The target is a bacterial isochorismatase-like domain-containing protein, and the binder is a 68-residue minibinder.

Target sequence: MKEALIIIDVQNDYFEGGACELHNPRAAEARIAELISESRKLGRHIIYIRHINPDDESFFNEGTYGCEISDRIKPLPDDIVINKYCPNSFLGTELNDCLRNLGVEKLIVCGMMTHMCVDTTVRAAMDHGYDVTLVADACATMDLEINGEIIPAETVQKTYIASLAGIFATIV

Starting binder: GVSGWINTKDDARLYMRVQLLLAAIRVHRDDPALRERLARMVRKYAGQIENPELRAYVLGQLAEEEAR

Predicted starting complex, target first:
């Protein structure tokens, strides 16, 4: 199988009670659960990306519950889980070596946050020569702010998806 | 010219995607297998271009890269 599902940073701090709760993260997670089920039926590779921050950061602190992958999409014992320390899932990680060893050519990307780790990883995947499909309703983000102006999460989502569409990724 | 051949948003996006793939081919000079994979992607997305002159132009760009 030349395809891999890449699940970016679906971790407890992004959900209710977490240090960085997103806009409607459970809706995106439900779609991700469907993509996981579909991928297992098709024999598509499944790769979880887990973001880890140093223990004095605001969220995803190493060793905390907030840093753990959400139980609702919990990896099976033999699933591939790759830790990353930067928004770019390829930078300083084994992701590219893993994909090459599996013979992967196409990435199905989902996860969090649309404007940060998803955006960065999709753009980097183009540079590494992967054919990218991004599942828009399986991604979640948050309100952004600049100069006191709040940009709602739904606008952030639409804008970042539009910037990738048809150029860096096929949007589904 | 190229600007006169881009008459839809889909063709504009496809043109840009192919340009990024061609740039990736140029960067990966020492990886023939990756260059061939990228070339297949160029042909895939060029094949979706509606305007035949634009499609022929980008496939010509690919042929130049493959000859290098």
């Amino acid at each position: 199988m030349k395809e891999a599902l890449i699940i970016i940073d679906v971790q407890n701090d992004y959900f209710e009670g977490g240090a960085c709760e997103l806009h409607n993260p459970r809706a995106a997670e439900a779609r991700i659960a469907e993509l996981i089920s579909e991928s297992r039926k098709l024999g598509r590779h499944i790769i979880y990306i887990r973001h880890i921050n140093p223990d004095d950061e605001s969220f995803f602190n190493e060793g905390t519950y907030g840093c753990e992958i959400s139980d609702r999409i919990k990896p099976l014992p033999d699933d591939i889980v790759i830790n990353k320390y930067c928004p770019n899932s390829f930078l300083g990680t084994e992701l590219n070596d893993c994909l090459r060893n599996l013979g992967v050519e196409k990435l199905i990307v989902c996860g969090m946050m649309t404007h940060m780790c998803v955006d960065t990883t999709v753009r980097a995947a183009m540079d590494h020569g992967y054919d990218v499909t991004l599942v828009a309703d399986a991604c979640a983000t948050m309100d952004l702010e600049i100069n006191g102006e709040i940009i709602p999460a739904e606008t952030v989502q639409k804008t970042y998806i539009a910037s990738l569409a048809g150029i860096f990724a096929t949007i589904v | 010219g190229v600007s006169g051949w881009i008459n839809t948003k889909d063709d504009a996006r496809l043109y840009m995607r192919v340009q990024l793939l061609l740039a990736a081919i140029r960067v990966h000079r020492d990886d023939p297998a990756l260059r061939e994979r990228l070339a297949r992607m160029v042909r895939k997305y060029a094949g979706q271009i509606e305007n035949p002159e634009l499609r022929a132009y980008v496939l010509g760009q690919l042929a130049e890269e493959e000859a290098r």

The site centres on target residues Met126 to Val132 and Ala165 to Thr170, much of it loop, along with Lys2, Arg100, Val104 and Glu105. All structures and binding changes here come from prediction, and none was measured at the bench. Each mutant is built on and compared with the reference, the best design so far, initially the starting binder.

## Mutant 1

Following p.Arg17Lys, p.Leu34Asp and p.Lys44Leu, predicted affinity falls sharply. In the reference, helix 1 Arg17 forms a salt bridge with target Asp131, hydrogen-bonds to Thr170 and the Val132 backbone, and lies against Ile167 and Ala169. On helix 2, Lys44 also pairs with Asp131, while Leu34 only grazes the target. The mutant has no reliable pose. Lysine keeps arginine's charge but probably cannot reproduce its branched hydrogen bonding, and leucine cannot form a salt bridge.

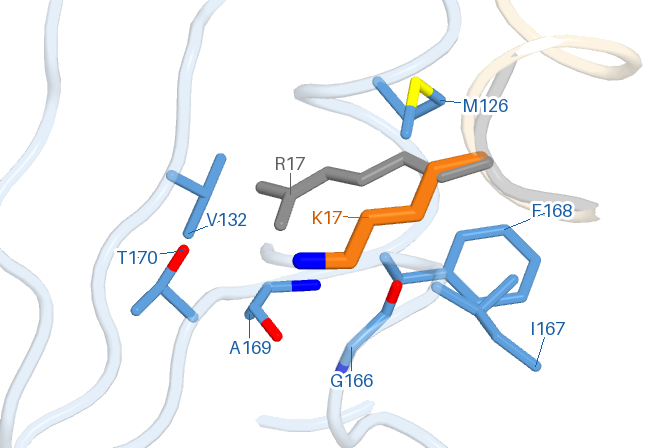
p.Arg17Lys overlaid on the reference pose, with the old side chain gray, the new one orange, and target residues including Val132, Ile167 and Thr170 blue. Here and below, any dashes link polar atoms that lie close in one sampled model; the text counts only contacts that most of the models share.

## Mutant 2

For p.Met41Arg, p.Val42Tyr and p.Lys44Glu, the computed call on binding is strongly unfavorable. In reference helix 2, Met41 rests against target Tyr130 and Asp131, and Val42 makes no lasting contact. The mutant cannot be placed with confidence. Glutamate at 44 would face the acid that lysine paired with, so repulsion is a plausible contributor.

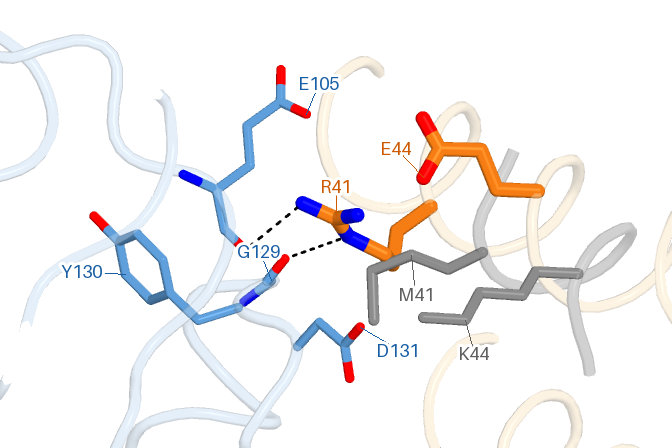
p.Met41Arg and p.Lys44Glu with target Glu105, Tyr130 and Asp131.

## Mutant 3

With p.Arg17Glu, p.Leu34Tyr and p.Tyr45Leu, the binder is expected to bind far less avidly. Helix 2 Tyr45 leans on target Asp131 and hydrogen-bonds to it, a bond leucine's side chain cannot make. No dependable pose emerges, but reversing the charge at binder position 17 probably compounds the loss around that aspartate.

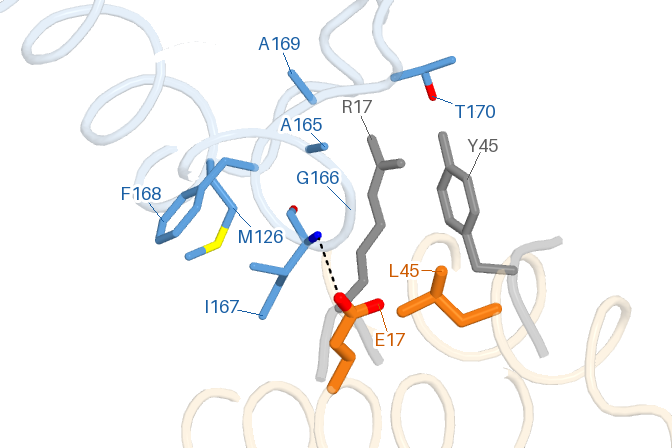
p.Arg17Glu and p.Tyr45Leu with target Ile167, Ala169 and Thr170.

## Mutant 4

Flag on p.Ala24Leu, p.Arg26Glu and p.Asp31Glu: predicted affinity gain. Helix 1 Ala24 has no stable contact, whereas leucine reaches target Met126 and Asp127. Binder position 26 stays off the interface, and loop residue 31 loses its salt bridge to target Arg100 in this model. Added nonpolar packing is the likeliest benefit, though it is not isolated. All three replacements carry forward.

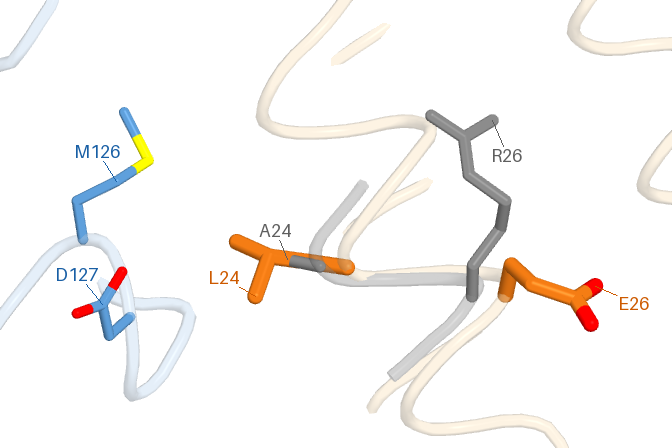
p.Ala24Leu and p.Arg26Glu with target Met126 and Asp127.

## Mutant 5

After p.Arg17Glu, p.Leu20Ala and p.Leu34Ala, modelled affinity drops far below that of the new reference. There, helix 1 Leu20 sits against target Phe168, and binder Leu34 skims His128 and Gly129. Without a trustworthy mutant pose, the inference is that alanine at 20 gives up hydrophobic packing while glutamate at 17 repels target Asp131.

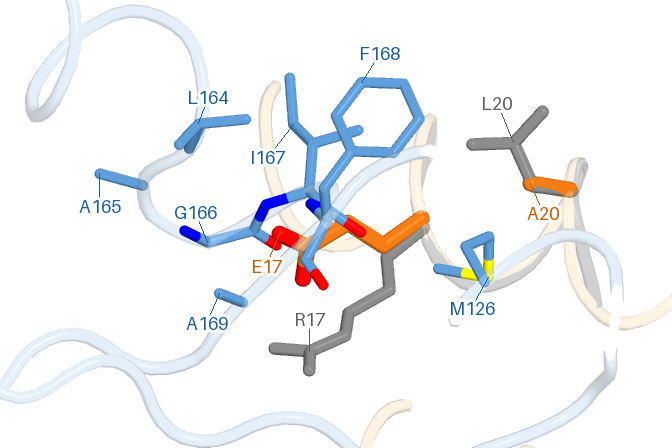
p.Arg17Glu and p.Leu20Ala overlaid on the reference pose, with target Met126, Ile167 and Phe168.

## Mutant 6

The set p.Arg17Ile, p.Arg37Lys and p.Arg40Lys is predicted to be very unfavorable for binding. In reference helix 2, Arg37 lies along target Glu105 and Tyr130 and hydrogen-bonds to the His128 and Gly129 backbone, while Arg40 pairs with Glu105. The mutant's placement is uncertain. The lysines conserve charge but may miss these bonds, and isoleucine offers none of the polar interactions of binder Arg17.

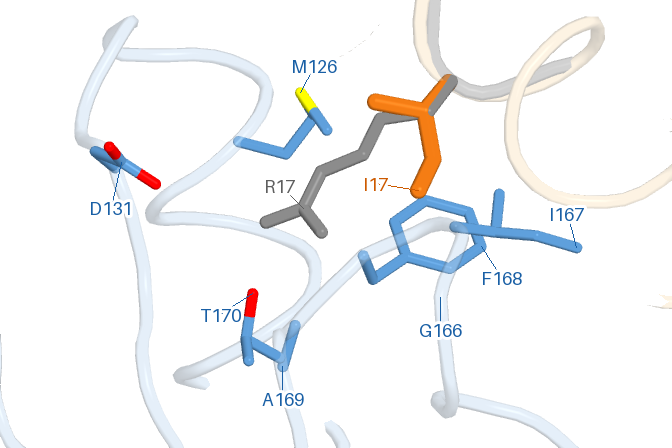
p.Arg17Ile overlaid on the reference pose, with target Asp131, Ile167 and Thr170.

## Mutant 7

Carrying p.Arg13Lys, p.Lys44Arg and p.Gly47Gln, the binder is predicted to bind less avidly. Helix 1 Arg13 covers target Ala165 to Ile167 and hydrogen-bonds to the Ala165 backbone; lysine retains only the Gly166 and Ile167 packing. Binder Arg44 keeps the Asp131 salt bridge and adds contact with target Met1, while binder Gln47 stays clear. Losing Ala165 may outweigh both that addition and the separation of binder Arg40 from like-charged target Lys2.

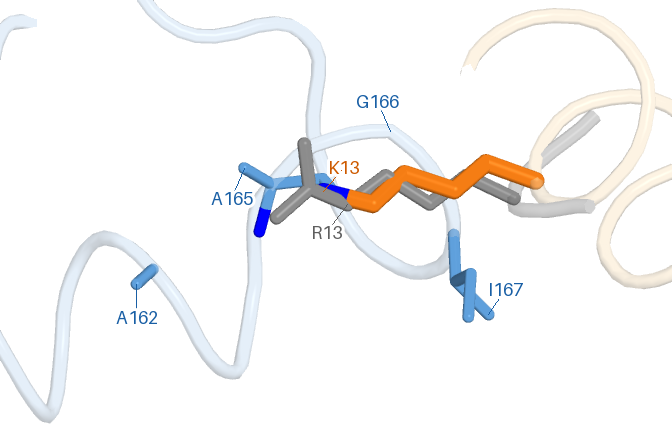
p.Arg13Lys with target Ala165, Gly166 and Ile167.

## Mutant 8

Flag on p.Ala12Gln, p.Arg13Gln and p.Leu24Ala: large predicted affinity loss. Binder position 12 remains out of contact. Gln13 preserves the hydrogen bond to the target Ala165 backbone, though neither the packing there nor arginine's charge. Alanine at 24 no longer reaches target Met126 and Asp127, which supports a role for leucine's bulk, although position 13 may share the cost.

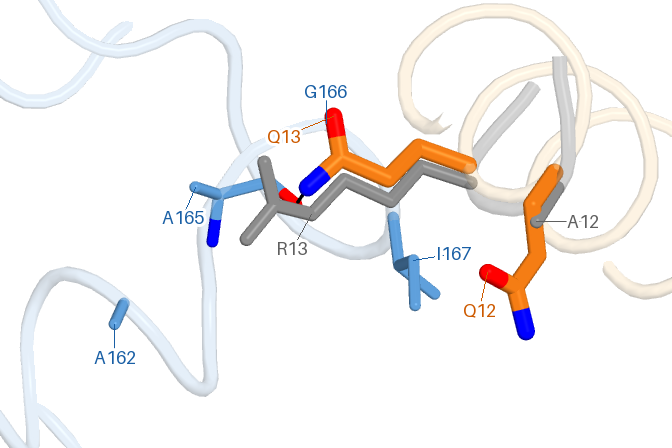
p.Arg13Gln and p.Ala12Gln with target Ala165, Gly166 and Ile167.

## Mutant 9

Following p.Leu14Phe, p.Met16Ala and p.Arg37Tyr, computed affinity decreases steeply. In reference helix 1, Leu14 brushes target Gly166 and Met16 rests on Ile167. The mutant yields no credible complex. Alanine probably leaves Ile167 less covered, and a rigid tyrosine ring seems ill suited to following binder Arg37's path to the target backbone.

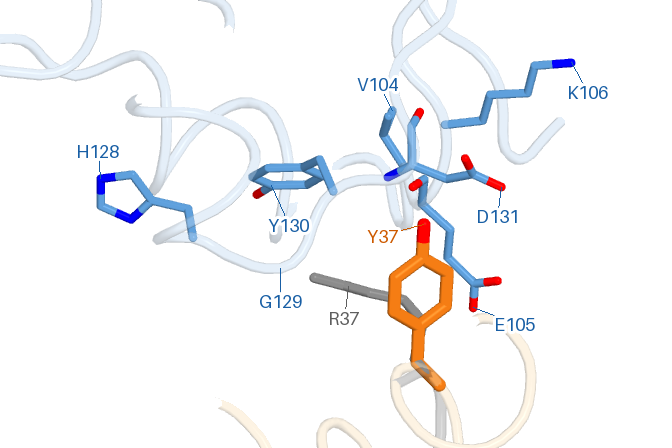
p.Arg37Tyr overlaid on the reference pose, with target Glu105, His128, Gly129 and Tyr130.

## Mutant 10

For p.Gly4Glu, p.Arg35Ala and p.Tyr45His, the modelled effect on binding is strongly unfavorable. Of these binder residues, only Tyr45 steadily engages the target, at Asp131. No reliable pose is found. Histidine may be too short to stand in for the tyrosine hydroxyl, though the other replacements could affect the binder's own fold.

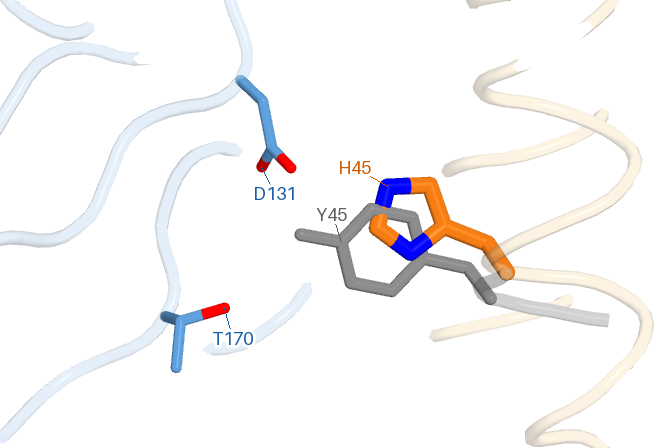
p.Tyr45His with target Asp131 and Thr170.

## Mutant 11

With p.Ser3Ala, p.Lys9Leu and p.His28Tyr, the binder is expected to bind more avidly. Its loop residue His28 only skims target Asp127 in the reference, whereas tyrosine hydrogen-bonds to that residue's backbone. Binder positions 3 and 9 stay off the interface, and Arg37 loses its bond to the target His128 backbone. Tyrosine's longer reach may help, but its share is not isolated. This mutant becomes the reference.

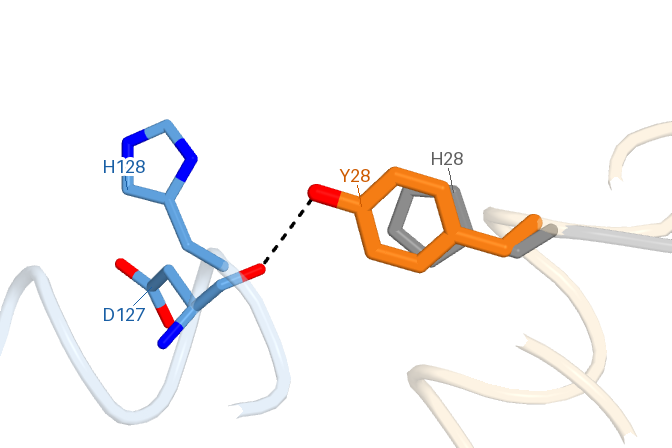
p.His28Tyr with target Asp127 and His128.

## Mutant 12

Flag on p.Leu21Ile, p.Tyr28His and p.Met41Arg: predicted affinity loss. Helix 1 position 21 grazes target Met126 either way. Binder His28 loses the Asp127 backbone bond, while Arg41 gains a salt bridge to target Asp131 and hydrogen bonds to the Gly129 and Tyr130 backbone. Binder residues 37 and 41 both stop packing against Tyr130, and the new polar contacts apparently do not cover these losses.

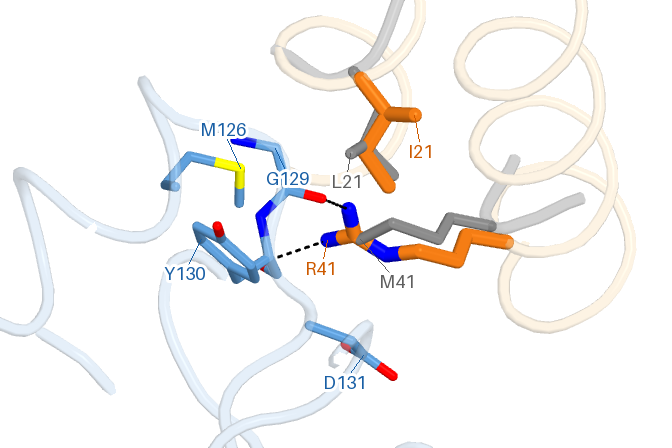
p.Met41Arg and p.Leu21Ile with target Met126, Gly129, Tyr130 and Asp131.

## Mutant 13

After p.Arg13Tyr, p.Tyr28Ser and p.Met41Trp, predicted affinity is much lower. The pose is unresolved, so any explanation rests on the reference. Tyrosine at 13 and serine at 28 may forfeit the backbone bonds to target Ala165 and Asp127, and tryptophan may be too bulky where flexible methionine fits against Tyr130.

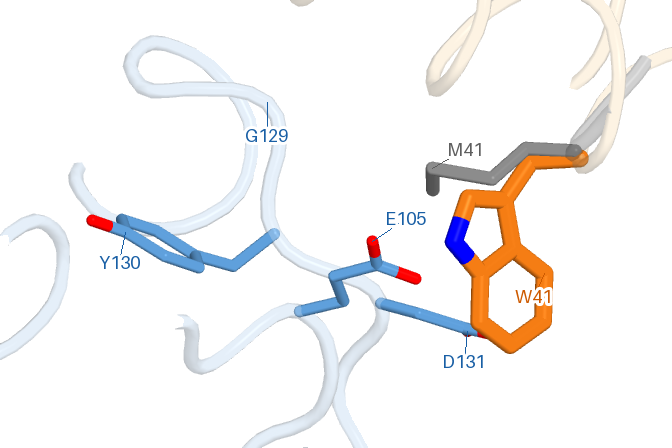
p.Met41Trp overlaid on the reference pose, with target Gly129, Tyr130 and Asp131.

## Mutant 14

On p.Leu24Arg, p.Arg37Trp and p.Asn51Ser, the computed binding call is very unfavorable. Binder loop residue Asn51 has no stable contact to lose, and the mutant does not dock convincingly. Arginine at 24 would put charge beside nonpolar target Met126, while tryptophan at 37 probably disrupts the Gly129 backbone bond and the fit along Glu105.

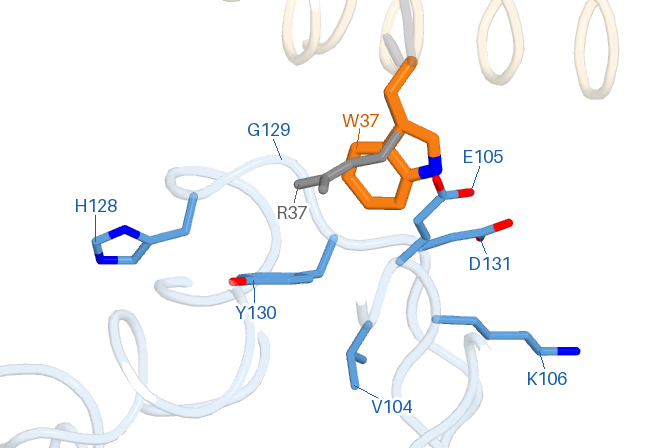
p.Arg37Trp overlaid on the reference pose, with target Glu105, Gly129 and Tyr130.

## Mutant 15

Carrying p.Leu21Ile, p.Ile25Phe and p.Glu50Ala, the binder is predicted to bind more avidly. Position 21 still only brushes target Met126, and neither helix 1 position 25 nor loop position 50 makes lasting contact before or after. Binder Leu24 even loses its Met126 packing. The contacts do not explain this gain. All three replacements enter the reference.

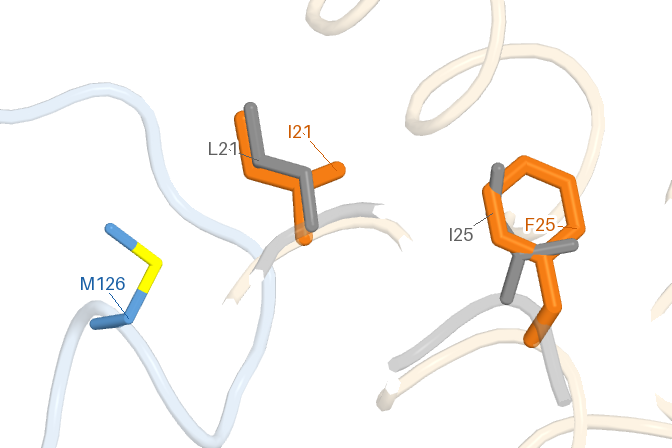
p.Leu21Ile and p.Ile25Phe with target Met126.

## Mutant 16

Flag on p.Leu20Arg, p.Leu24Gly and p.Glu31Arg: large predicted affinity loss. In the reference, Leu20 covers target Met126 and Phe168, Leu24 meets Asp127, and Glu31 now pairs with target Arg100. The mutant lacks a dependable pose. Each replacement has a plausible cost: charge on a hydrophobic patch, a helix-weakening glycine with no side chain to pack, and arginine facing arginine.

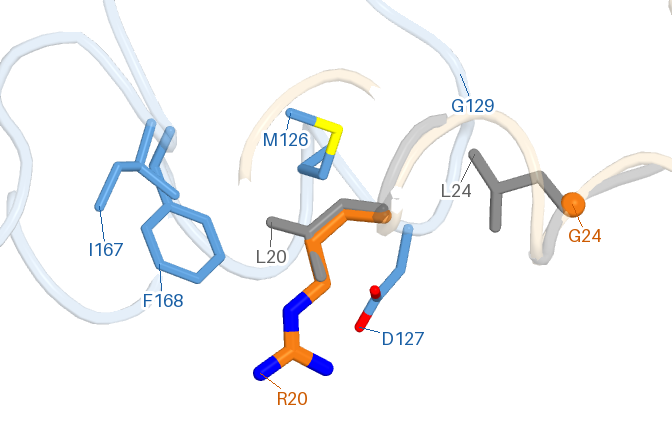
p.Leu20Arg and p.Leu24Gly overlaid on the reference pose, with target Met126, Asp127 and Phe168.

## Mutant 17

Following p.Leu24Arg, p.Tyr28His and p.Met41Arg, modelled affinity decreases greatly. Binder Arg24 exchanges packing for a salt bridge with target Asp127, and His28 keeps the backbone bond there. Binder Arg41 bonds to the Gly129 backbone but leaves Tyr130, and binder Arg37 loses both its Tyr130 packing and its Val104 backbone bond. As in mutant 12, new polar contacts seem a poor trade for close packing.

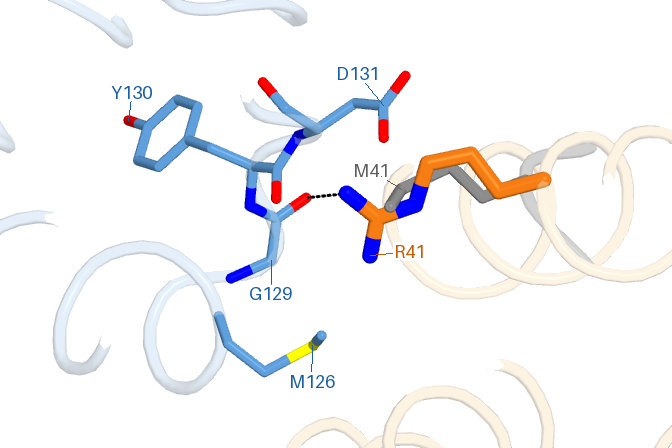
p.Met41Arg with target Gly129, Tyr130 and Asp131.

## Final design

The best design is mutant 15, which accumulates the replacements of mutants 4, 11 and 15. Its interface is modelled with confidence, and its predicted binding is far better than that of the start.

Final sequence: GVAGWINTLDDARLYMRVQLILALFEVYRDEPALRERLARMVRKYAGQIANPELRAYVLGQLAEEEAR

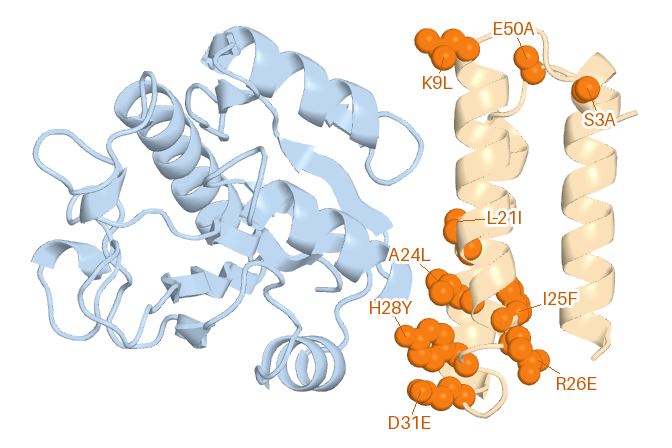
The final complex, with the target pale blue, the binder pale orange and side chains that differ from the start as orange spheres.

## What this target wants

Replacements always came in groups, so preferences at single positions are inferences. Around target Asp131, the predictions favor positive charge and hydrogen-bond donors, supplied by binder Arg17, Lys44 and Tyr45. They also favor arginine at binder positions 13 and 37, where, as at 17, a long side chain can both pack and bond to the target backbone. Binder Arg40 and Glu31 complement the charges of target Glu105 and Arg100.

Alongside these polar anchors, the predictions favor medium-sized nonpolar side chains: binder Met16 on target Ile167, Leu20 on Met126 and Phe168, Leu24 against Asp127, and Met41 against Tyr130 and Asp131. Tyrosine appears preferable at binder position 28, although histidine sometimes makes the same Asp127 backbone bond. Every predicted gain leaves the central contacts unedited and changes peripheral or noncontacting positions.

The predictions argue against acidic residues facing target Asp131, aromatic rings at binder positions 13, 37 or 41, and shrinking the leucines at 20 and 24. They also disfavor arginine at 20, 24 or 41, even where it adds a salt bridge, and give no support to lysine as a substitute for the interface arginines.